User: The target is the archaeal heme-degrading monooxygenase HmoA, with this sequence: MINVGLYYKVKPGHEKDFESTFGNVVKLLKSGDTGFIDGKLYREVDDPSEYMIYTEWKDLESFEKFIKMKEYHETVDYGKTILETTPRHKIFGSSA
The starting 64-residue minibinder is: QSRLDIIIRILEEIKREGGPDARRIAEEAIRELKAMKRRGDRDKEYIRRIVFRTAFKLLFPYSQ

In silico complex, binder last:
């Protein structure tokens, strides 16, 4: 099991759209055989446009399949209407 | 209820609740999944690809 922090900067005025989208994405990923386990959304205390999604995945391969698909599909990018910057991520293993 | 039916139901919620882009993205996925259902196709890898692609379109911006 691995944890991934995904960091987003949302364009001002689009925060509610991003929050609504997150909930639906969690439901969708849980319904598939994707290796996604769970996700929780955090908002930066001093900057309402800054978010972190803390996710849990079965393994690194499952997460990498997910993130790599963003380059595979040429789509009208819903994020272009609500995200200010390209998302960043950090991958965490257990520190036992 | 089958996995395909569950996924379609969630996409219908996204279509109802989302803005124009989310509705369009969900509609595309629903069409593909319903076509699979009509022809009896239950390829797990193809379903997973649709789920990931749809989640990506909904959340992550297209980037280089």
């Amino acid at each position: 099991m691995i944890n991934v922090g995904l960091y987003y900067k949302v364009k001002p005025g689009h925060e509610k759209d991003f929050e609504s989208t997150f909930g639906n994405v969690v439901k969708l990923l849980k319904s598939g055989d994707t290796g996604f386990i769970d996700g929780k959304l955090y908002r930066e205390v001093d900057d309402p446009s800054e978010y972190m999604i803390y996710t849990e995945w079965k393994d690194l391969e499952s997460f990498e399949k997910f993130i790599k698909m963003k380059e595979y599909h040429e789509t009208v990018d819903y994020g272009k209407t609500i995200l200010e910057t390209t998302p960043r991520h950090k991958i965490f293993g257990s520190s036992a | 209820q089958s996995r395909l039916d569950i996924i379609i139901r969630i996409l219908e919620e996204i279509k109802r609740e989302g803005g124009p882009d989310a509705r369009r993205i969900a509609e595309e996925a629903i069409r593909e999944l319903k076509a699979m259902k009509r022809r009896g196709d239950r390829d797990k890898e193809y379903i997973r690809r649709i789920v990931f692609r749809t989640a990506f379109k909904l959340l992550f911006p297209y980037s280089q």
Where does it sit?

Model: Its first and third helices lie against the target helix bearing V25, L28 and L29. The third also reaches the loop at D33 and T34 and the region around F66 and M69. Every structure and binding effect here is computed, not measured.

User: The first trial combines V51Y and L58Y. Binder V51 touches target L28, L29, G32 and T34, and L58 touches V25. What does this do to the predicted interaction?

Model: It loosens it greatly, leaving no reliable pose. Tyrosine may be too bulky for one or both spots. The starting design remains the parent, the best so far.

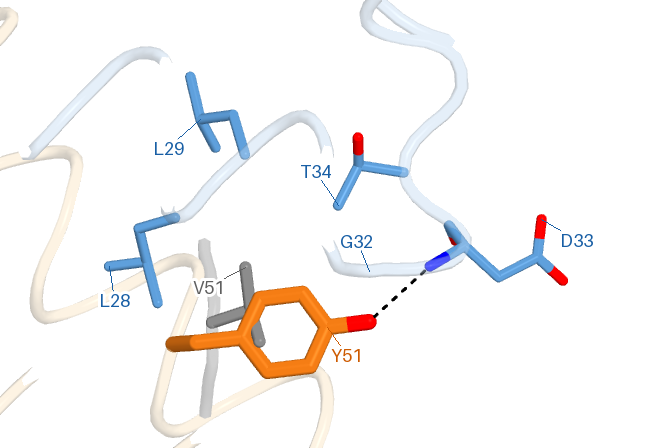
V51Y near target L28, L29, G32 and T34, with the old side chain gray, the new one orange and target residues blue. The close-ups each come from a single predicted structure, whose polar contacts are dashed; the text counts only contacts that most of the models share.

User: Binder A55 rests on target L29. Is A55W predicted to bind worse than the parent?

Model: Yes, worse, so it is dropped. Tryptophan reaches target V25, L29, I53 and F66, but binder R3 loses its hydrogen bond to S31. The large ring probably disturbs the neighboring fit.

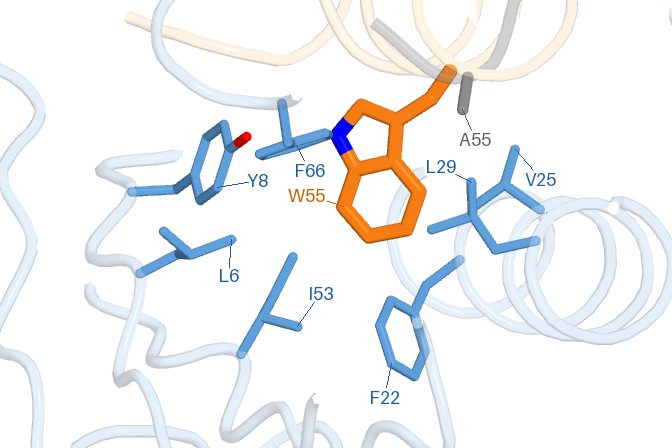
A55W among target V25, L29, I53 and F66.

User: Binder F52 lies against target L29, T34, W57, K65, F66 and M69. Would you expect F52D with A55G to loosen the hold?

Model: Yes, the predicted hold weakens sharply, with no dependable pose, and the parent stays. Aspartate could bury a charge among oily groups, and glycine could destabilize the helix.

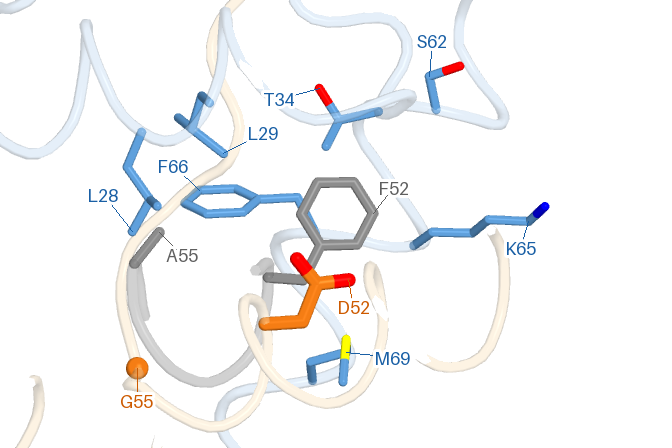
F52D and A55G laid onto the parent's pose, near target L29, T34, F66 and M69.

User: Binder R48 forms a salt bridge and a backbone hydrogen bond with target D33, touches T34, and sits near the like-charged K65. What's the verdict on R48Y with A55N?

Model: Strongly unfavorable in the prediction, so neither is kept. Y48 touches target D33, T34 and K65 without either bond, while N55 meets V25, L28 and L29. The lost bonds or the polar amide in hydrophobic surroundings could be responsible.

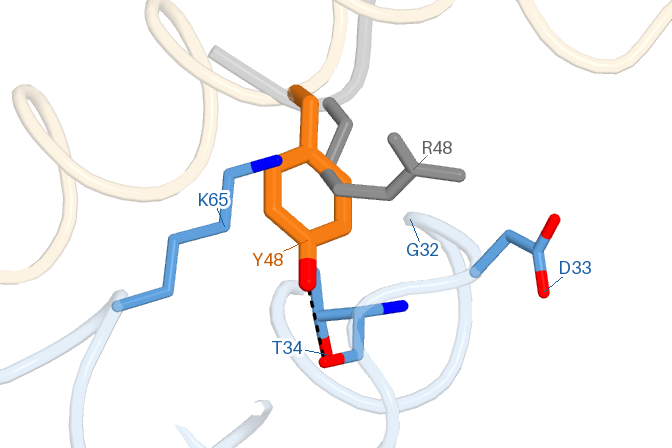
R48Y beside target D33, T34 and K65.

User: Binder L59 touches target F18 and V25, while Q64 has no steady partner. Is L59I with Q64H a predicted affinity gain?

Model: No, computed affinity is about level, and the parent stands. I59 keeps target V25 and trades F18 for Y8, plausibly an even hydrophobic exchange. H64 reaches K11.

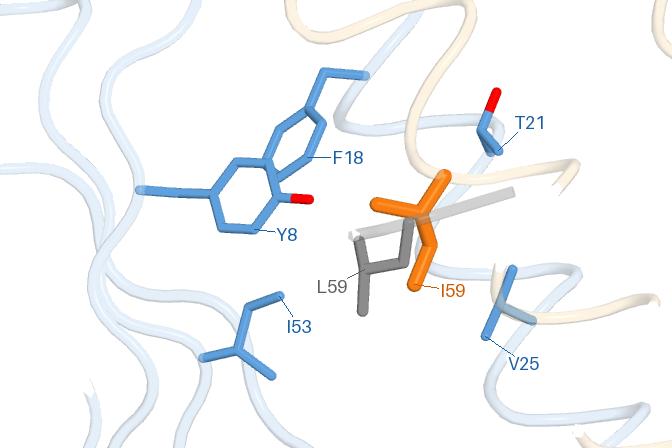
L59I near target Y8, F18 and V25.

User: Binder D21, in the second helix, touches target Y78. Say what D21V does to the interaction.

Model: Nothing notable is predicted, and it isn't adopted. Valine has no steady contact, suggesting that the aspartate contributes little.

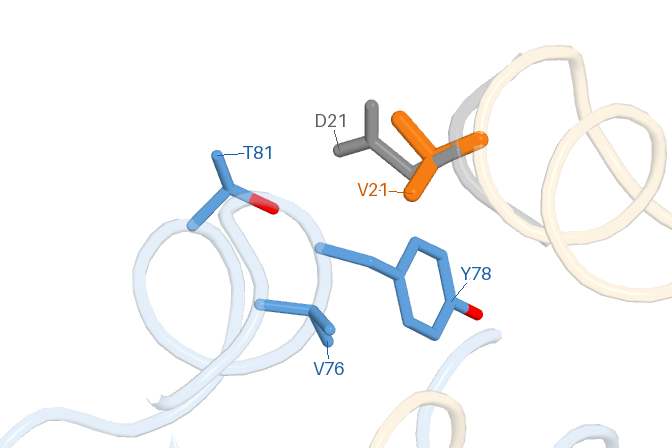
D21V near target Y78.

User: Binder I7 rests on target S31, and K57 grazes H73 and Y78. Is the variant with I7V and K57S worse?

Model: No, predicted binding is comparable, so the parent stays. The pose shifts, but V7 still meets target S31 and S57 brushes H73. Neither longer side chain seems essential.

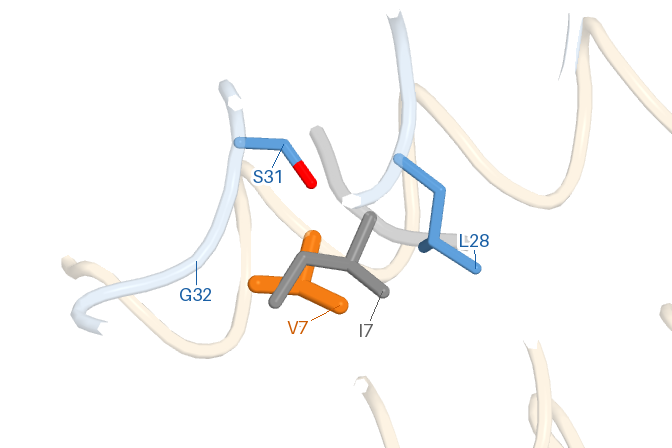
I7V beside target S31 and G32.

User: Binder I14 touches target N24, and R53 only brushes M69. Would you expect I14L with R53Q to weaken the hold?

Model: No, the modelled hold is about the same, and neither carries forward. Both retain their contacts, which apparently tolerate these side chains.

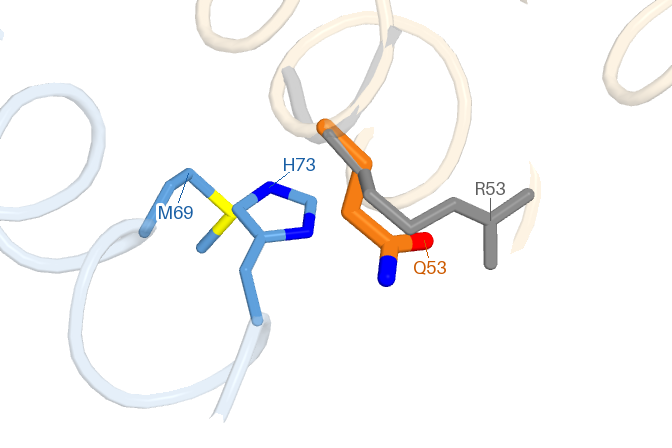
R53Q near target M69 and H73.

User: Binder E13 forms a salt bridge with target K27, and Q64 has no regular contact. What's the verdict on E13Q with Q64E?

Model: Neutral for predicted binding, leaving the parent in place. Q13 only skims target N24 and K27, and E64 finds no partner. Binder E17 gains a hydrogen bond to N24, which may offset the lost bridge.

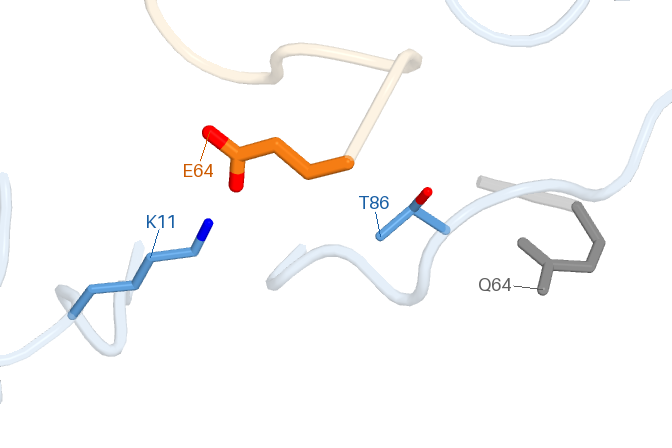
Q64E near target K11 and T86, with the old binder laid onto the new pose.

User: Binder R3 hydrogen-bonds to the backbone of target S31 and touches D33. Does R3Y raise affinity?

Model: No, predicted affinity hardly moves, and R3 stays. Tyrosine lies on target G32 and D33 and bonds to the D33 backbone, seemingly replacing one hydrogen bond with another.

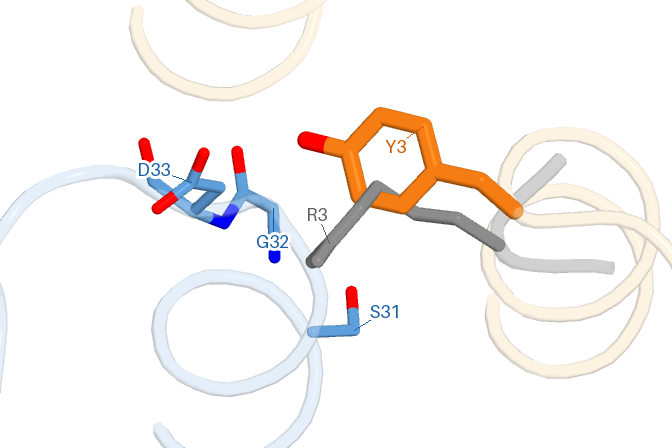
R3Y beside target S31, G32 and D33.

User: Binder L11 sits against target L28. What does L11I do to the interaction?

Model: The computed interaction holds, and so does the parent. Isoleucine also meets L28, so either hydrophobic shape appears to serve.

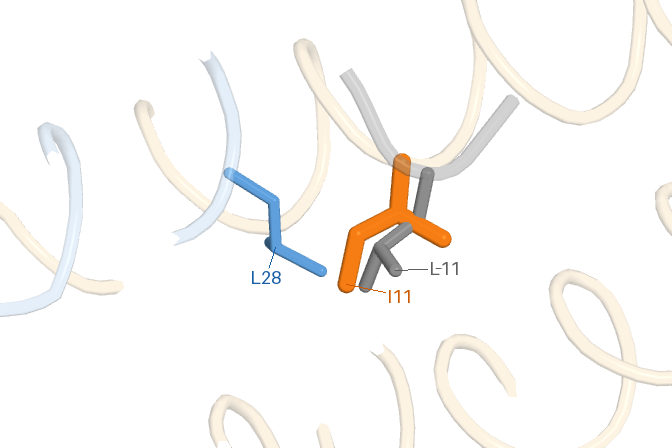
L11I against target L28.

User: Binder I10 touches target K27 and L28, and D21 touches Y78. Is the variant with I10V and D21Y worse than the parent?

Model: No, it is predicted to bind better and becomes the parent. V10 adds target S31, Y21 lies on Y78, and binder P61 gains a backbone hydrogen bond with G79. A closer helix fit or aromatic packing could explain it, but neither change is tested alone.

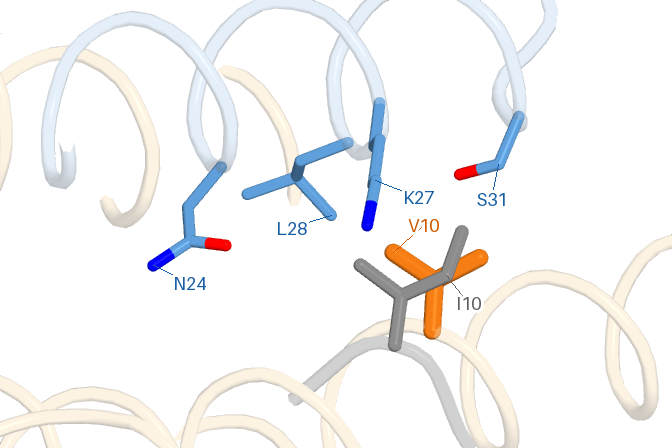
I10V near target K27, L28 and S31.

User: Binder A22 has no steady target contact, while F52 occupies the patch around target F66. Would you expect A22V with F52L to loosen the hold?

Model: No, the predicted hold tightens, and both carry forward. L52 keeps target T34, K65, F66 and M69 but leaves L29 and W57. V22 finds no partner, and P61's new bond disappears. Leucine may fit more easily, or valine may steady the binder; the contacts don't settle it.

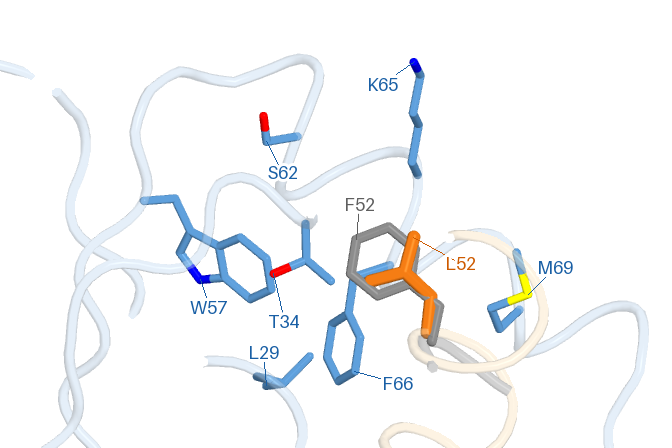
F52L among target T34, K65, F66 and M69.

User: Binder F60 touches target L6, F66, I67 and P87. What's the verdict on F60A?

Model: Favorable: predicted binding improves, making this the parent. Alanine has no steady contact, but the pose shifts. Binder Y62 gains packing on target Y8 and a backbone hydrogen bond with K9, while L59 loses its backbone bond to Y8, and Y21 and P61 leave Y78. Removing the ring probably lets the helix settle better.

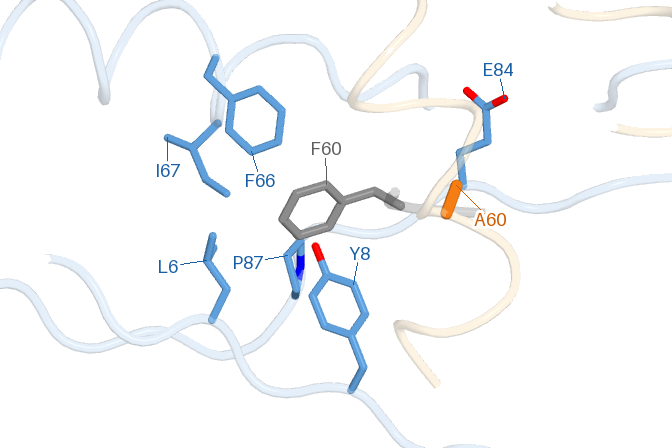
F60A near target L6, F66, I67 and P87.

User: Binder K44 has no regular partner. Y62 touches target Y8, V10 and F18, besides bonding to K9. Is K44R with Y62F an affinity gain?

Model: No, predicted affinity falls, and both are dropped. R44 forms a salt bridge with target D33, but F62 moves toward D17 and T21, losing Y8 and the K9 bond. That bond joins backbones, so any effect of the missing hydroxyl on it would be indirect. Either change could be responsible.

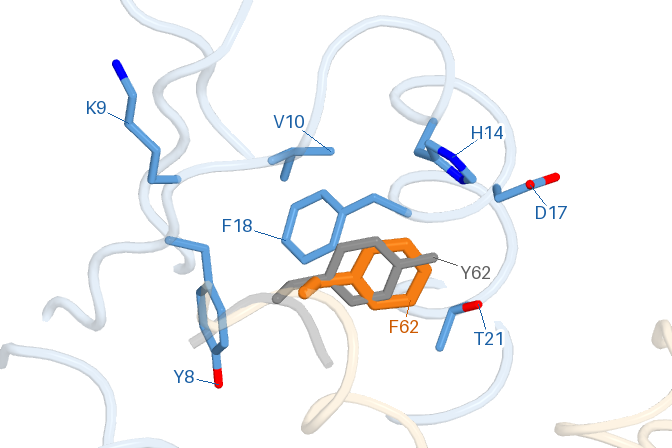
Y62F near target Y8, K9, V10, D17, F18 and T21.

User: Binder L52 touches target T34, K65, F66 and M69. Say what L52Q does to the interaction.

Model: It loosens the predicted interaction, so leucine stays. Glutamine hydrogen-bonds to the backbone of target T34 but leaves M69, and binder R48 loses both bonds to D33. The new bond apparently cannot repay those losses.

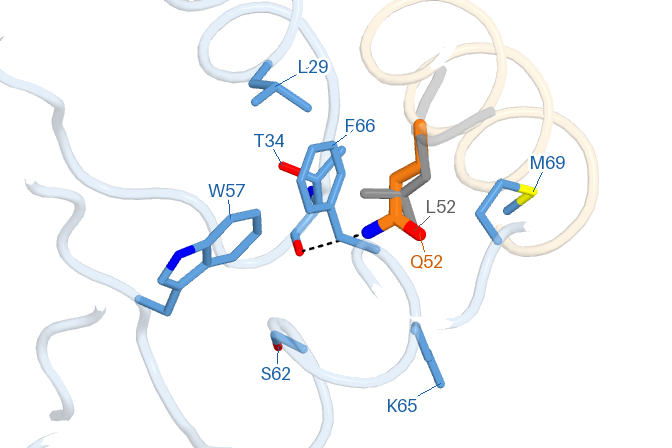
L52Q among target T34, K65, F66 and M69.

User: Which design is best overall?

Model: The one carrying I10V, D21Y, A22V, F52L and F60A, predicted to bind far better than the start, with a confidently modelled interface: QSRLDIIIRVLEEIKREGGPYVRRIAEEAIRELKAMKRRGDRDKEYIRRIVLRTAFKLLAPYSQ

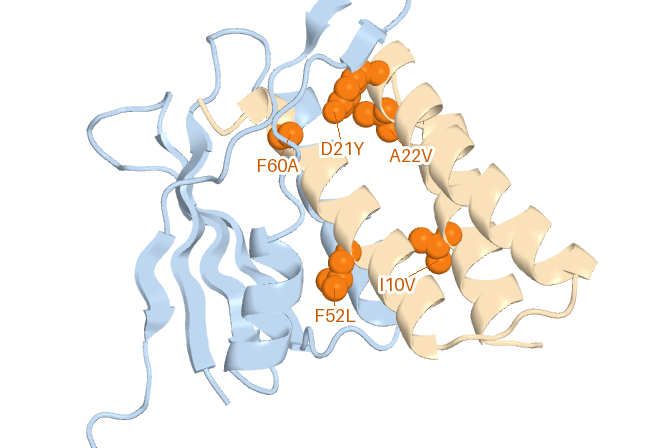
The whole final complex, with the target pale blue, the binder pale orange and the changed side chains as orange spheres.

User: What does this target want from a binder?

Model: The predictions favor a third helix with modest hydrophobic side chains: binder V51 and A55 against target L29, L52 against F66 and M69, and L58 and L59 against V25, with F56 reaching I67 and P87. They favor alanine over phenylalanine at 60, and keeping R48 paired with target D33 and Y62 beside Y8 and K9. The first helix covers target L28 and tolerates conservative changes.

Avoid tryptophan at binder position 55 and polar side chains at 52. Tyrosines at 51 and 58 are disfavored together, though their separate effects are unknown. Extra contacts alone do not ensure better predicted binding.